Client: What surface does this nanobody cover on its target, the MqsR family toxin from Chlorobaculum parvum?

Target: MEKRKPHYQLEKVQGIVADRNSRPFTMTALRGGLALGLTEPVMREVVLALRRVDFYKSMTTHRDHQLWQDVYHGMTPDGVPVYIKITGFDDDRPPVIQFKAK

Starting nanobody: QVQLQESGGGLVQTGGSLRLSCKASGRTSGTVLIAWSRQAPGKQREFVASILLRSGAAYYSGSVKGRFTVSRDNAKETVYLQMNDLKPEDSAVYYCAAAESLGGKSGDERYDYWGRGTQVTVSS

This is the structural model for those sequences.
């Protein structure tokens, strides 16, 4: 399923990412960021610099039609386009962020 | 609302050095990144280097990596480009540009503000 409206509040996600003790990125995202020459702190800065206009779409997974993923278009500091997928939870669990080259 | 002014360009011999400055003024608190781009006659503008103002993390094009260093002095609202081991192919107008987001815009549209440029000419 898809929709053109963010499922999660970007500002709340960014608040969690701003906490240096959070670990929001998957291991695959961290490896993808490293291959792009980015450290985890820089990957956090890219997420923190997203705005609502950068939202692309929200979609559910095939495995869980109730689990929404918000997709944003981002850009690395040296100009490489990236997809940023944010999976949240309806409870207080922290979001999970995927980060990869387009 | 942000004005950028480059300075420090000039004529230098191959192998020489120059330091460019980009002074930012106006409402600069929203700026997250400053970048250097350059344009030689008959060529498209190309990325040279960038710096994230919060962390100071710097990034370089492959053609300048190891020879150029970008740095910042946030108290002076100035970004510098130290250019060492200059080559004739580095001759261009150098522009600084500022971005208020790291969103998915590409090319020149990723920057919200541009300077007027400073000429760098490297003689053989």
């Amino acid at each position: 399923m898809e929709k053109r409206k963010p499922h999660y509040q970007l500002e709340k996600v960014q608040g969690i990412v701003a906490d240096r003790n959070s670990r929001p990125f998957t291991m695959t995202a961290l490896r993808g960021g490293l291959a792009l020459g980015l450290t985890e702190p820089v990957m956090r800065e890219v997420v923190l610099a997203l705005r609502r206009v950068d939202f692309y779409k929200s979609m559910t997974t095939h495995r869980d039609h109730q689990l929404w993923q918000d997709v944003y278009h981002g850009m690395t500091p040296d100009g490489v386009p990236v997809y940023i997928k944010i999976t949240g939870f309806d409870d207080d669990r922290p979001p999970v962020i995927q980060f990869k080259a387009k | 609302q942000v004005q950028l002014q480059e300075s420090g360009g000039g004529l230098v011999q191959t192998g020489g050095s120059l330091r460019l400055s980009c002074k930012a003024s106006g409402r600069t608190s929203g700026t997250v990144l400053i970048a250097w781009s350059r344009q030689a006659p008959g060529k498209q503008r190309e990325f040279v280097a960038s710096i994230l103002l919060r962390s100071g993390a710097a990034y370089y094009s492959g053609s300048v990596k190891g020879r150029f260093t970008v740095s910042r002095d946030n108290a002076k609202e100035t970004v510098y480009l130290q250019m060492n081991d200059l080559k004739p192919e580095d001759s261009a107008v150098y522009y600084c540009a500022a971005a208020e987001s790291l969103g998915g815009k590409s090319g020149d549209e990723r920057y919200d503000y541009w300077g007027r440029g400073t000429q760098v000419t490297v003689s053989s």

Consultant: Numbering each chain sequentially, CDR2 lies against the target's helix around Val42 and Glu45, CDR3 reaches Arg51 and the His73 to Met75 strand, and all three CDRs meet the target's Pro77. The structures and outcomes here are model predictions, plausible but unmeasured. Each trial is compared with the parent, the best design so far.

Client: Give me a call on G104W: keep, cut, or indifferent?

Consultant: Keep; predicted binding improves. Gly104 in CDR3 offers only a backbone hydrogen bond to the target's His73. Tryptophan rests against His73, Gly74, Pro81, Val82, Tyr83 and Lys102 and hydrogen-bonds to the Gly74 and Val82 backbones. Its broad ring probably fills space that glycine leaves empty. This becomes the parent.

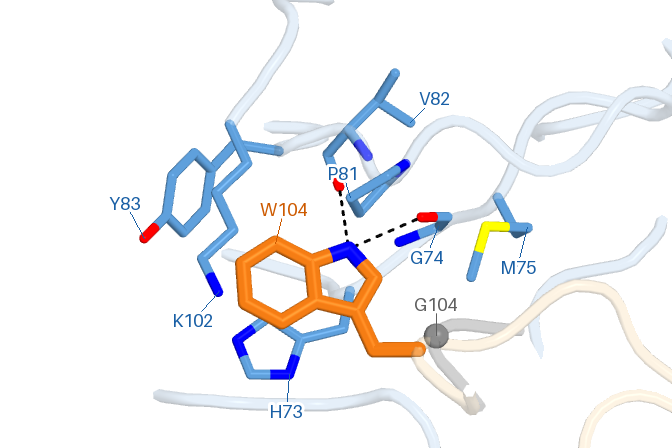
G104W, old side chain gray and new orange, with the target's His73, Pro81 and Tyr83 in blue. Throughout, dashed lines are the polar contacts of just the one model drawn; some don't hold up in repeat predictions, and the text doesn't count them.

Client: Suppose someone swaps in S50F+S55R+S101D. Is that an upgrade?

Consultant: No, a large predicted downgrade. The parent's Ser50 and Ser55 hydrogen-bond to the target's Pro77 backbone and Glu45, respectively, while Ser101 touches Arg51. Despite charges that look complementary, the variant has no reliable placement, and no one swap can be blamed.

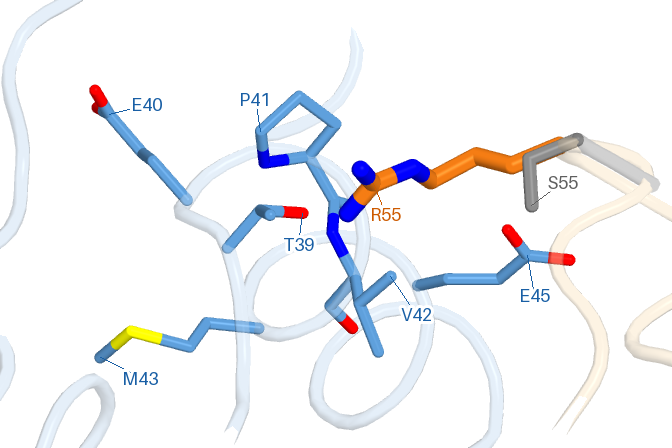
S55R overlaid on the parent's pose, near target Pro41, Val42 and Glu45.

Client: Claim: R54Y+L102Y and the parent bind about equally. True or false?

Consultant: False; the variant is predicted to bind far worse. The binder's Arg54 lies against the target's Glu45 and Leu48. Its Leu102 nestles among Val46, Ala49 and Met75, pairing backbones with Met75. Tyrosine may be too bulky there, but the variant's position is too uncertain to tell.

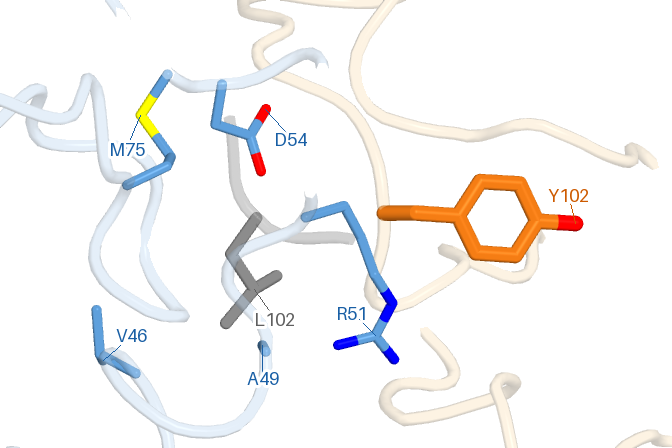
L102Y overlaid on the parent's pose, near target Val46, Ala49 and Met75.

Client: Would S55G+L102F+K105P improve our hit?

Consultant: No, a predicted setback, with no dependable pose. The binder gives up the Ser55 hydroxyl that bonds to the target's Glu45 and again puts a ring at 102. Proline also constrains CDR3 where Lys105 grazes the target's Met75. Any of these could matter.

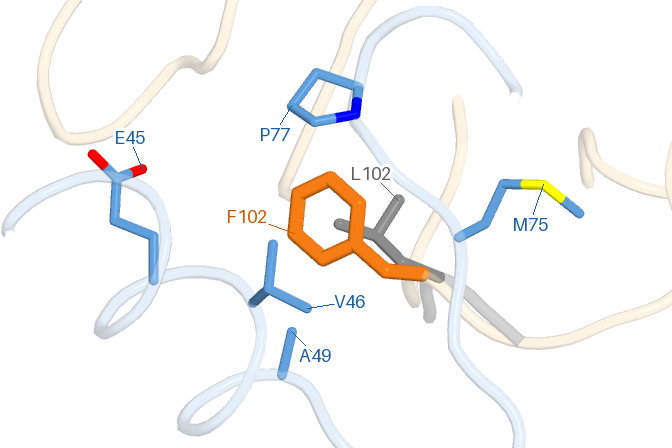
L102F with target Val46, Ala49 and Met75.

Client: Keep, cut, or indifferent on G30I+L52I+L102I?

Consultant: Cut; predicted binding worsens sharply. The parent's Gly30 skims the target's Arg51, and Leu52 sits on Val42, Glu45 and Pro77. Isoleucine is as greasy as leucine but branches nearer the backbone, which may fit poorly at 52 or 102. The model cannot settle on a complex.

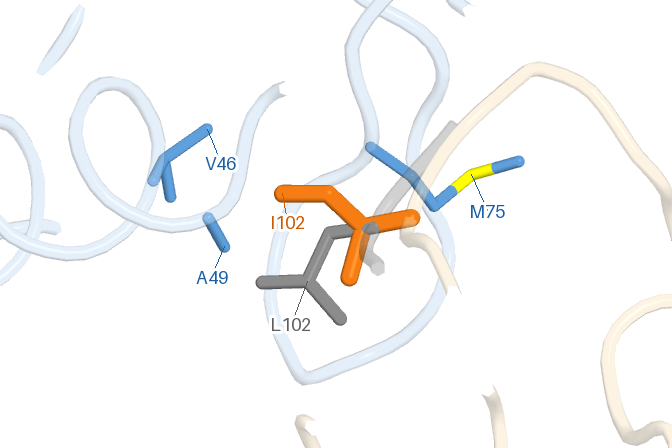
L102I with target Val46, Ala49 and Met75.

Client: Suppose we take L52M+L102E. An upgrade?

Consultant: No, a steep predicted downgrade, without a trustworthy pose. Both binder leucines cover largely nonpolar surface. Methionine is more flexible, and glutamate would put a charge by the target's Val46, Ala49 and Met75, plausibly a costly place for one.

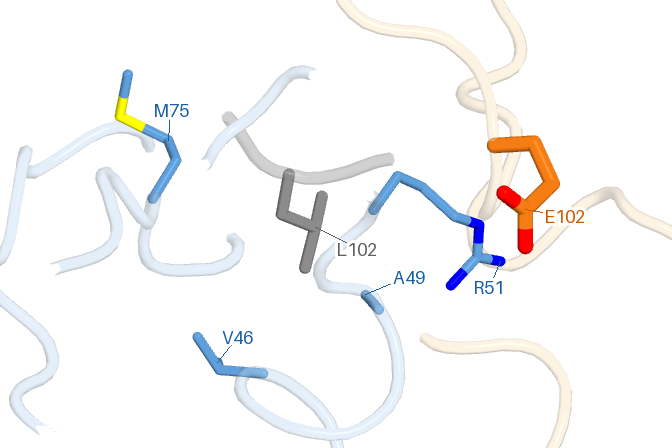
L102E overlaid on the parent's pose, near target Val46, Ala49 and Met75.

Client: Claim: S55L+S101N+R110I binds about as well as the parent. True?

Consultant: False; it is predicted to bind better. Leu55 trades serine's hydrogen bonds for packing on the target's Pro41, Val42 and Glu45. Asn101 keeps the Arg51 contact and adds a hydrogen bond to the target's Asp54. Ile110 leans on Met75, whereas arginine only brushes Gly79. Elsewhere, the binder's Arg54 gains a salt bridge with Glu45. Extra nonpolar contact may help, though the credit cannot be divided. All three carry forward.

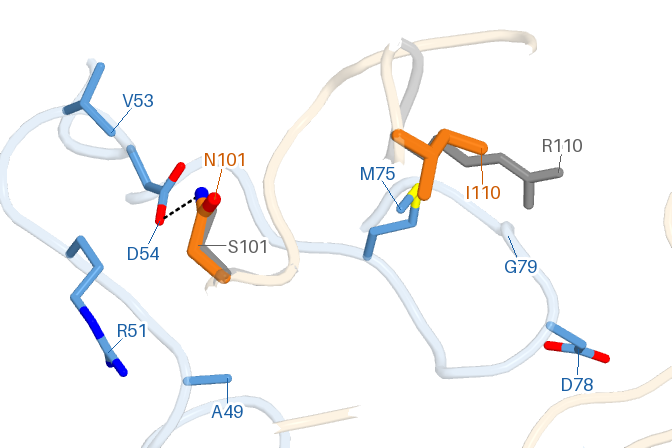
S101N+R110I with target Arg51, Asp54, Met75 and Gly79.

Client: Would moving to E100Q+W104L be an improvement?

Consultant: No, a major predicted setback, with no clear placement. The binder's Glu100 bonds to the target's Arg51 through its backbone, which glutamine could also do. Leucine removes the ring spanning the target's His73, Pro81 and Tyr83, making it the likelier suspect.

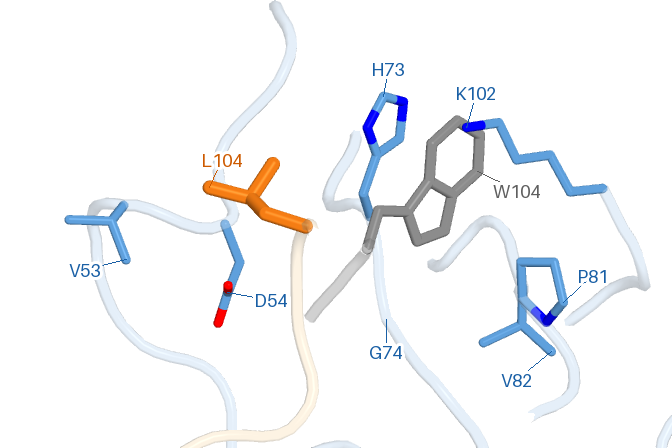
W104L with target His73, Gly74 and Pro81.

Client: Then your call on W104L alone?

Consultant: Cut; predicted binding drops steeply, and the pose is again unresolved. This swap is enough by itself. Leucine lacks both tryptophan's flat face and its ring NH, so this patch apparently needs more than a greasy side chain.

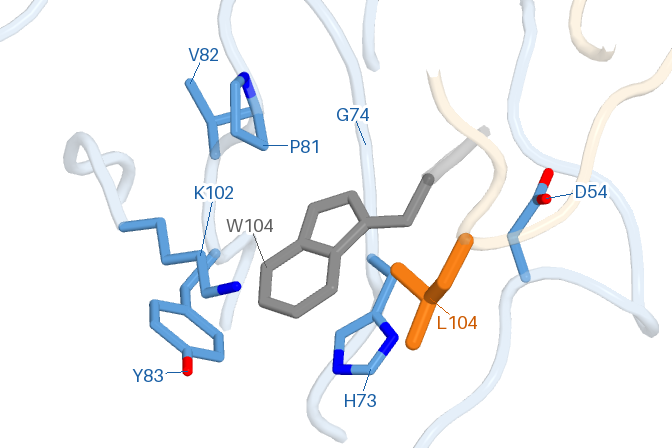
W104L overlaid on the parent's pose, near target His73, Pro81 and Tyr83.

Client: Suppose someone swaps in L33N+Y111F. Is that an upgrade?

Consultant: Yes, a large predicted upgrade. In CDR1, Leu33 rests on the target's Pro77, whereas Asn33 hydrogen-bonds to its backbone, and the binder's Ser50 loses that role. Phe111 just grazes Pro77, where tyrosine has no steady contact. The binder's Arg54 exchanges its salt bridge for a backbone bond to Glu45, plus packing and a hydrogen bond at Leu48. These modest changes don't fully explain the gain. Both swaps join the parent.

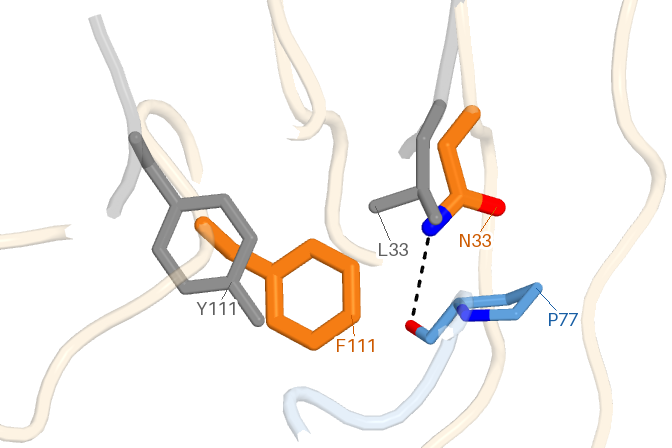
L33N+Y111F with target Pro77.

Client: Claim: A57K+L102I+I110V and the parent bind about equally. True or false?

Consultant: False; predicted binding is far worse, with no credible pose. The parent's Ala57 sits against the target's Pro41, Val42 and Glu45, and Ile110 covers Met75, Asp78 and Gly79. Lysine may crowd the first site, valine may underfill the second, and Leu102 is disturbed too.

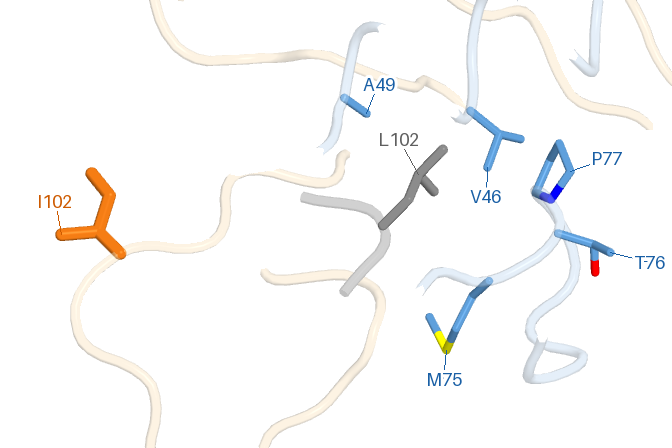
L102I overlaid on the parent's pose, near target Val46, Ala49 and Met75.

Client: Would L53K improve our hit?

Consultant: No, a severe predicted setback. The binder's Leu53 hardly touches the target's Glu45, and lysine yields no reliable complex despite its opposite charge. The contacts don't explain this; perhaps leucine supports the shape of CDR2.

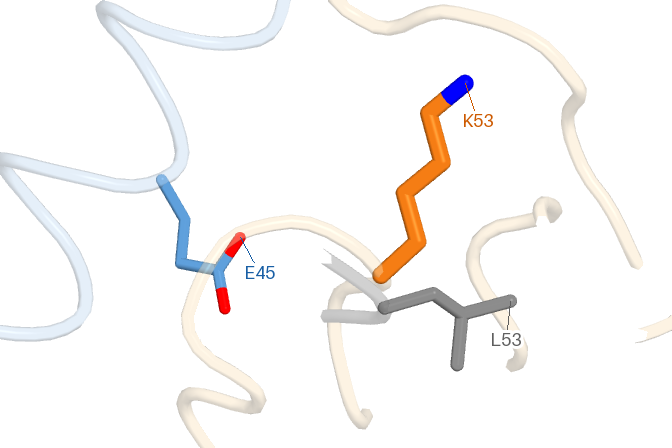
L53K overlaid on the parent's pose, near target Glu45.

Client: Keep, cut, or indifferent on I110M?

Consultant: Cut; predicted binding is much worse, and the placement becomes uncertain. Isoleucine's compact, branched shape may suit the target's Met75, Asp78 and Gly79 better than a long, flexible chain does.

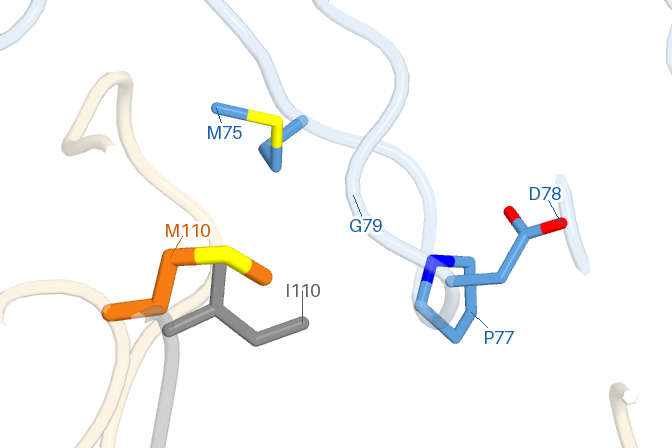
I110M with target Met75, Asp78 and Gly79.

Client: Suppose we use A57P+I110L. An upgrade?

Consultant: No, a large predicted downgrade. Pro57 keeps alanine's packing but, lacking a backbone NH, loses the hydrogen bond to the target's Glu45. Leu110 still touches Asp78 and Gly79 but loses Met75, as does the binder's Lys105. Either swap could be responsible.

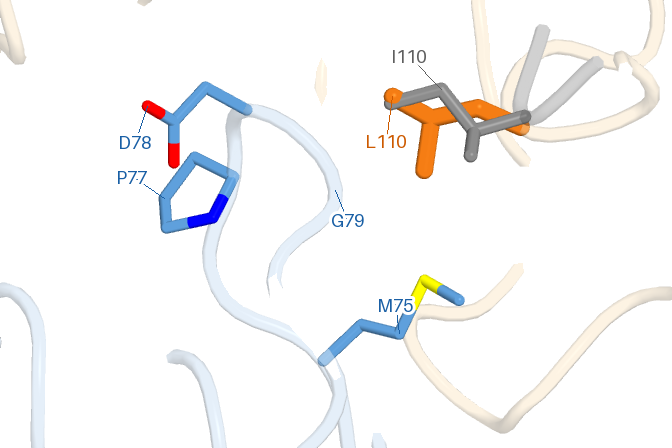
I110L with target Met75, Asp78 and Gly79.

Client: Claim: Y59W binds about like the parent. True?

Consultant: False; it is predicted to bind far worse. The binder's Tyr59 lies on the target's Leu38, Val42, Pro77 and Asp78, hydrogen-bonding to Asp78. Tryptophan keeps the packing and adds Gly37 but loses that bond, suggesting the hydroxyl matters more than extra surface.

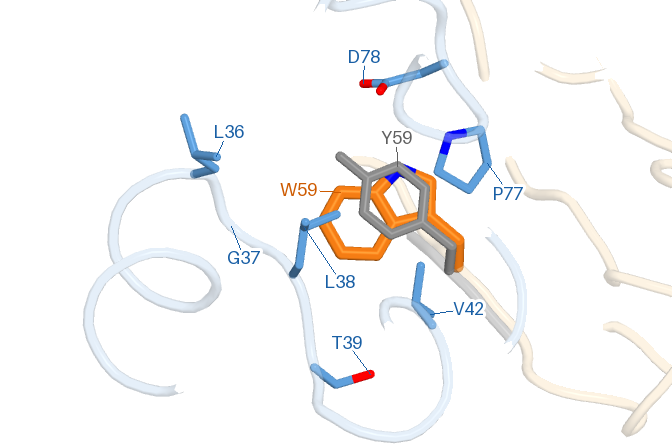
Y59W with target Gly37, Leu38, Val42, Pro77 and Asp78.

Client: Would replacing the parent with L53I+G103D help?

Consultant: No, a big predicted setback, with the pose in doubt. The binder's Leu53 has little direct contact, and Gly103 passes lightly over the target's Arg51, Asp54, His73 and Met75. Aspartate might crowd that spot or repel Asp54, but the swap at 53 could also be responsible.

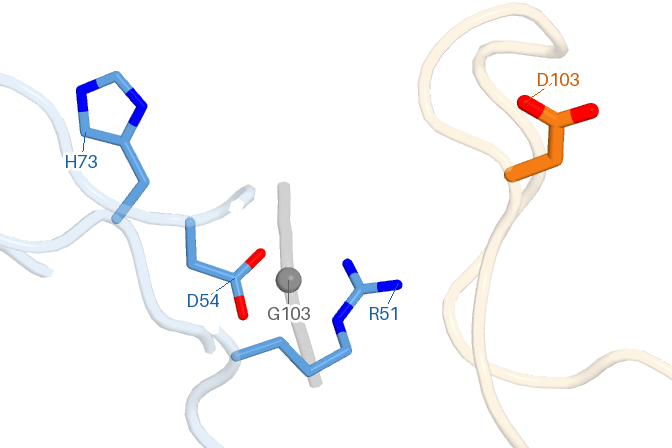
G103D overlaid on the parent's pose, near target Arg51, Asp54 and His73.

Client: Your call on N33W+L55R+W104T?

Consultant: Cut; predicted binding falls heavily, with no convincing complex. The binder loses Asn33's amide and Trp104's ring. Leu55 by now packs on the target's Arg20, Arg44, Glu45 and Leu48, so arginine there could meet charge repulsion. The effects can't be separated.

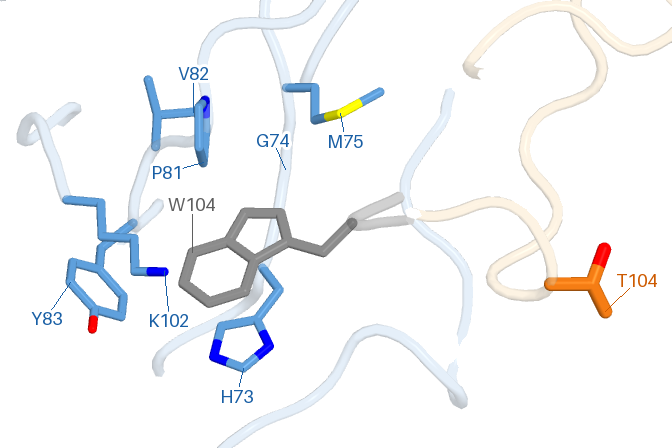
W104T overlaid on the parent's pose, near target His73, Pro81 and Tyr83.

Client: Suppose someone swaps in R54V+A57Y+W104D. Is that an upgrade?

Consultant: No, a large predicted downgrade. Val54 still touches the target's Leu48 but loses arginine's hydrogen bond to it, and Tyr57 loses Val42. Asp104 merely brushes Met75, abandoning tryptophan's whole patch, probably the biggest cost. New contacts from the binder's Ser106 and Gly107 don't compensate.

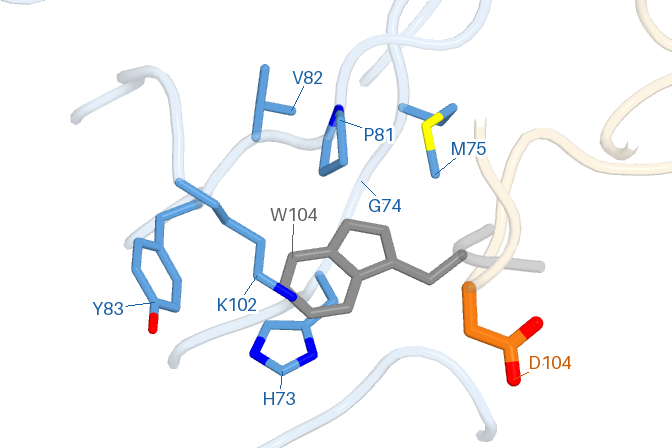
W104D with target His73, Met75, Pro81 and Tyr83.

Client: Claim: G56Y+N101Q and the parent bind about equally. True or false?

Consultant: False; predicted binding is far worse, and no firm pose emerges. The binder's Gly56 makes a backbone hydrogen bond to the target's Glu45, and Asn101 rests on Arg51. Tyrosine may distort the CDR2 turn, or glutamine may be too long.

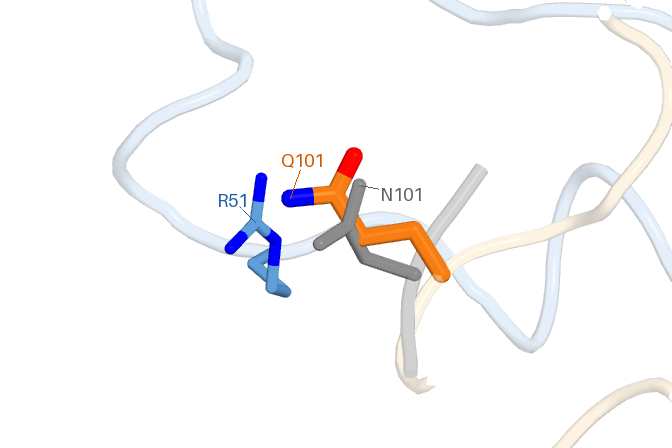
N101Q overlaid on the parent's pose, near target Arg51.

Client: Which design comes out best overall?

Consultant: The one carrying L33N+S55L+S101N+G104W+R110I+Y111F. It is predicted to bind far better than the start, with a confidently modelled interface.

Final nanobody: QVQLQESGGGLVQTGGSLRLSCKASGRTSGTVNIAWSRQAPGKQREFVASILLRLGAAYYSGSVKGRFTVSRDNAKETVYLQMNDLKPEDSAVYYCAAAENLGWKSGDEIFDYWGRGTQVTVSS

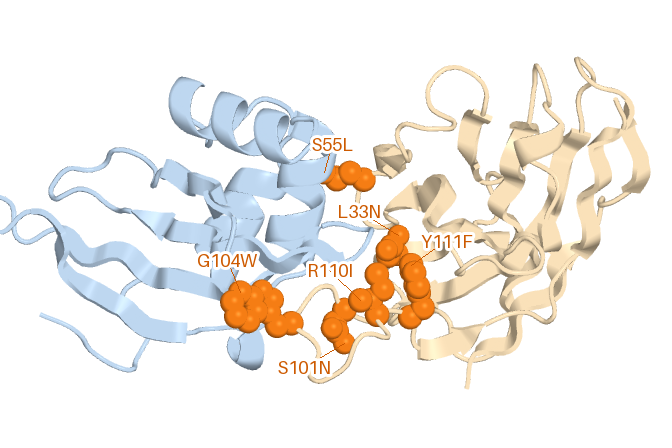
The final complex, target pale blue and binder pale orange, with side chains that differ from the start as orange spheres.

Client: So what does this target want from a binder?

Consultant: Where single swaps isolate the effect, the predictions favor tryptophan at binder position 104, over the target's His73, Pro81 and Tyr83; tyrosine at 59, bonding to Asp78; isoleucine at 110, against Met75; and leucine over lysine at 53.

On combined evidence, they favor Asn33 bonding to the target's Pro77 backbone, with Phe111 nearby, Asn101 against Arg51, and Leu102 by Val46 and Ala49. Binder residues 54 to 57 hold the target's Glu45 through their backbones, with leucine packing at 55 and small residues at 56 and 57.

They argue against shrinking Trp104, putting proline at 57, or adding charges just because an opposite charge is near. Even similar-looking replacements deserve caution: every variant that changes Leu102 fares worse, though always alongside other swaps.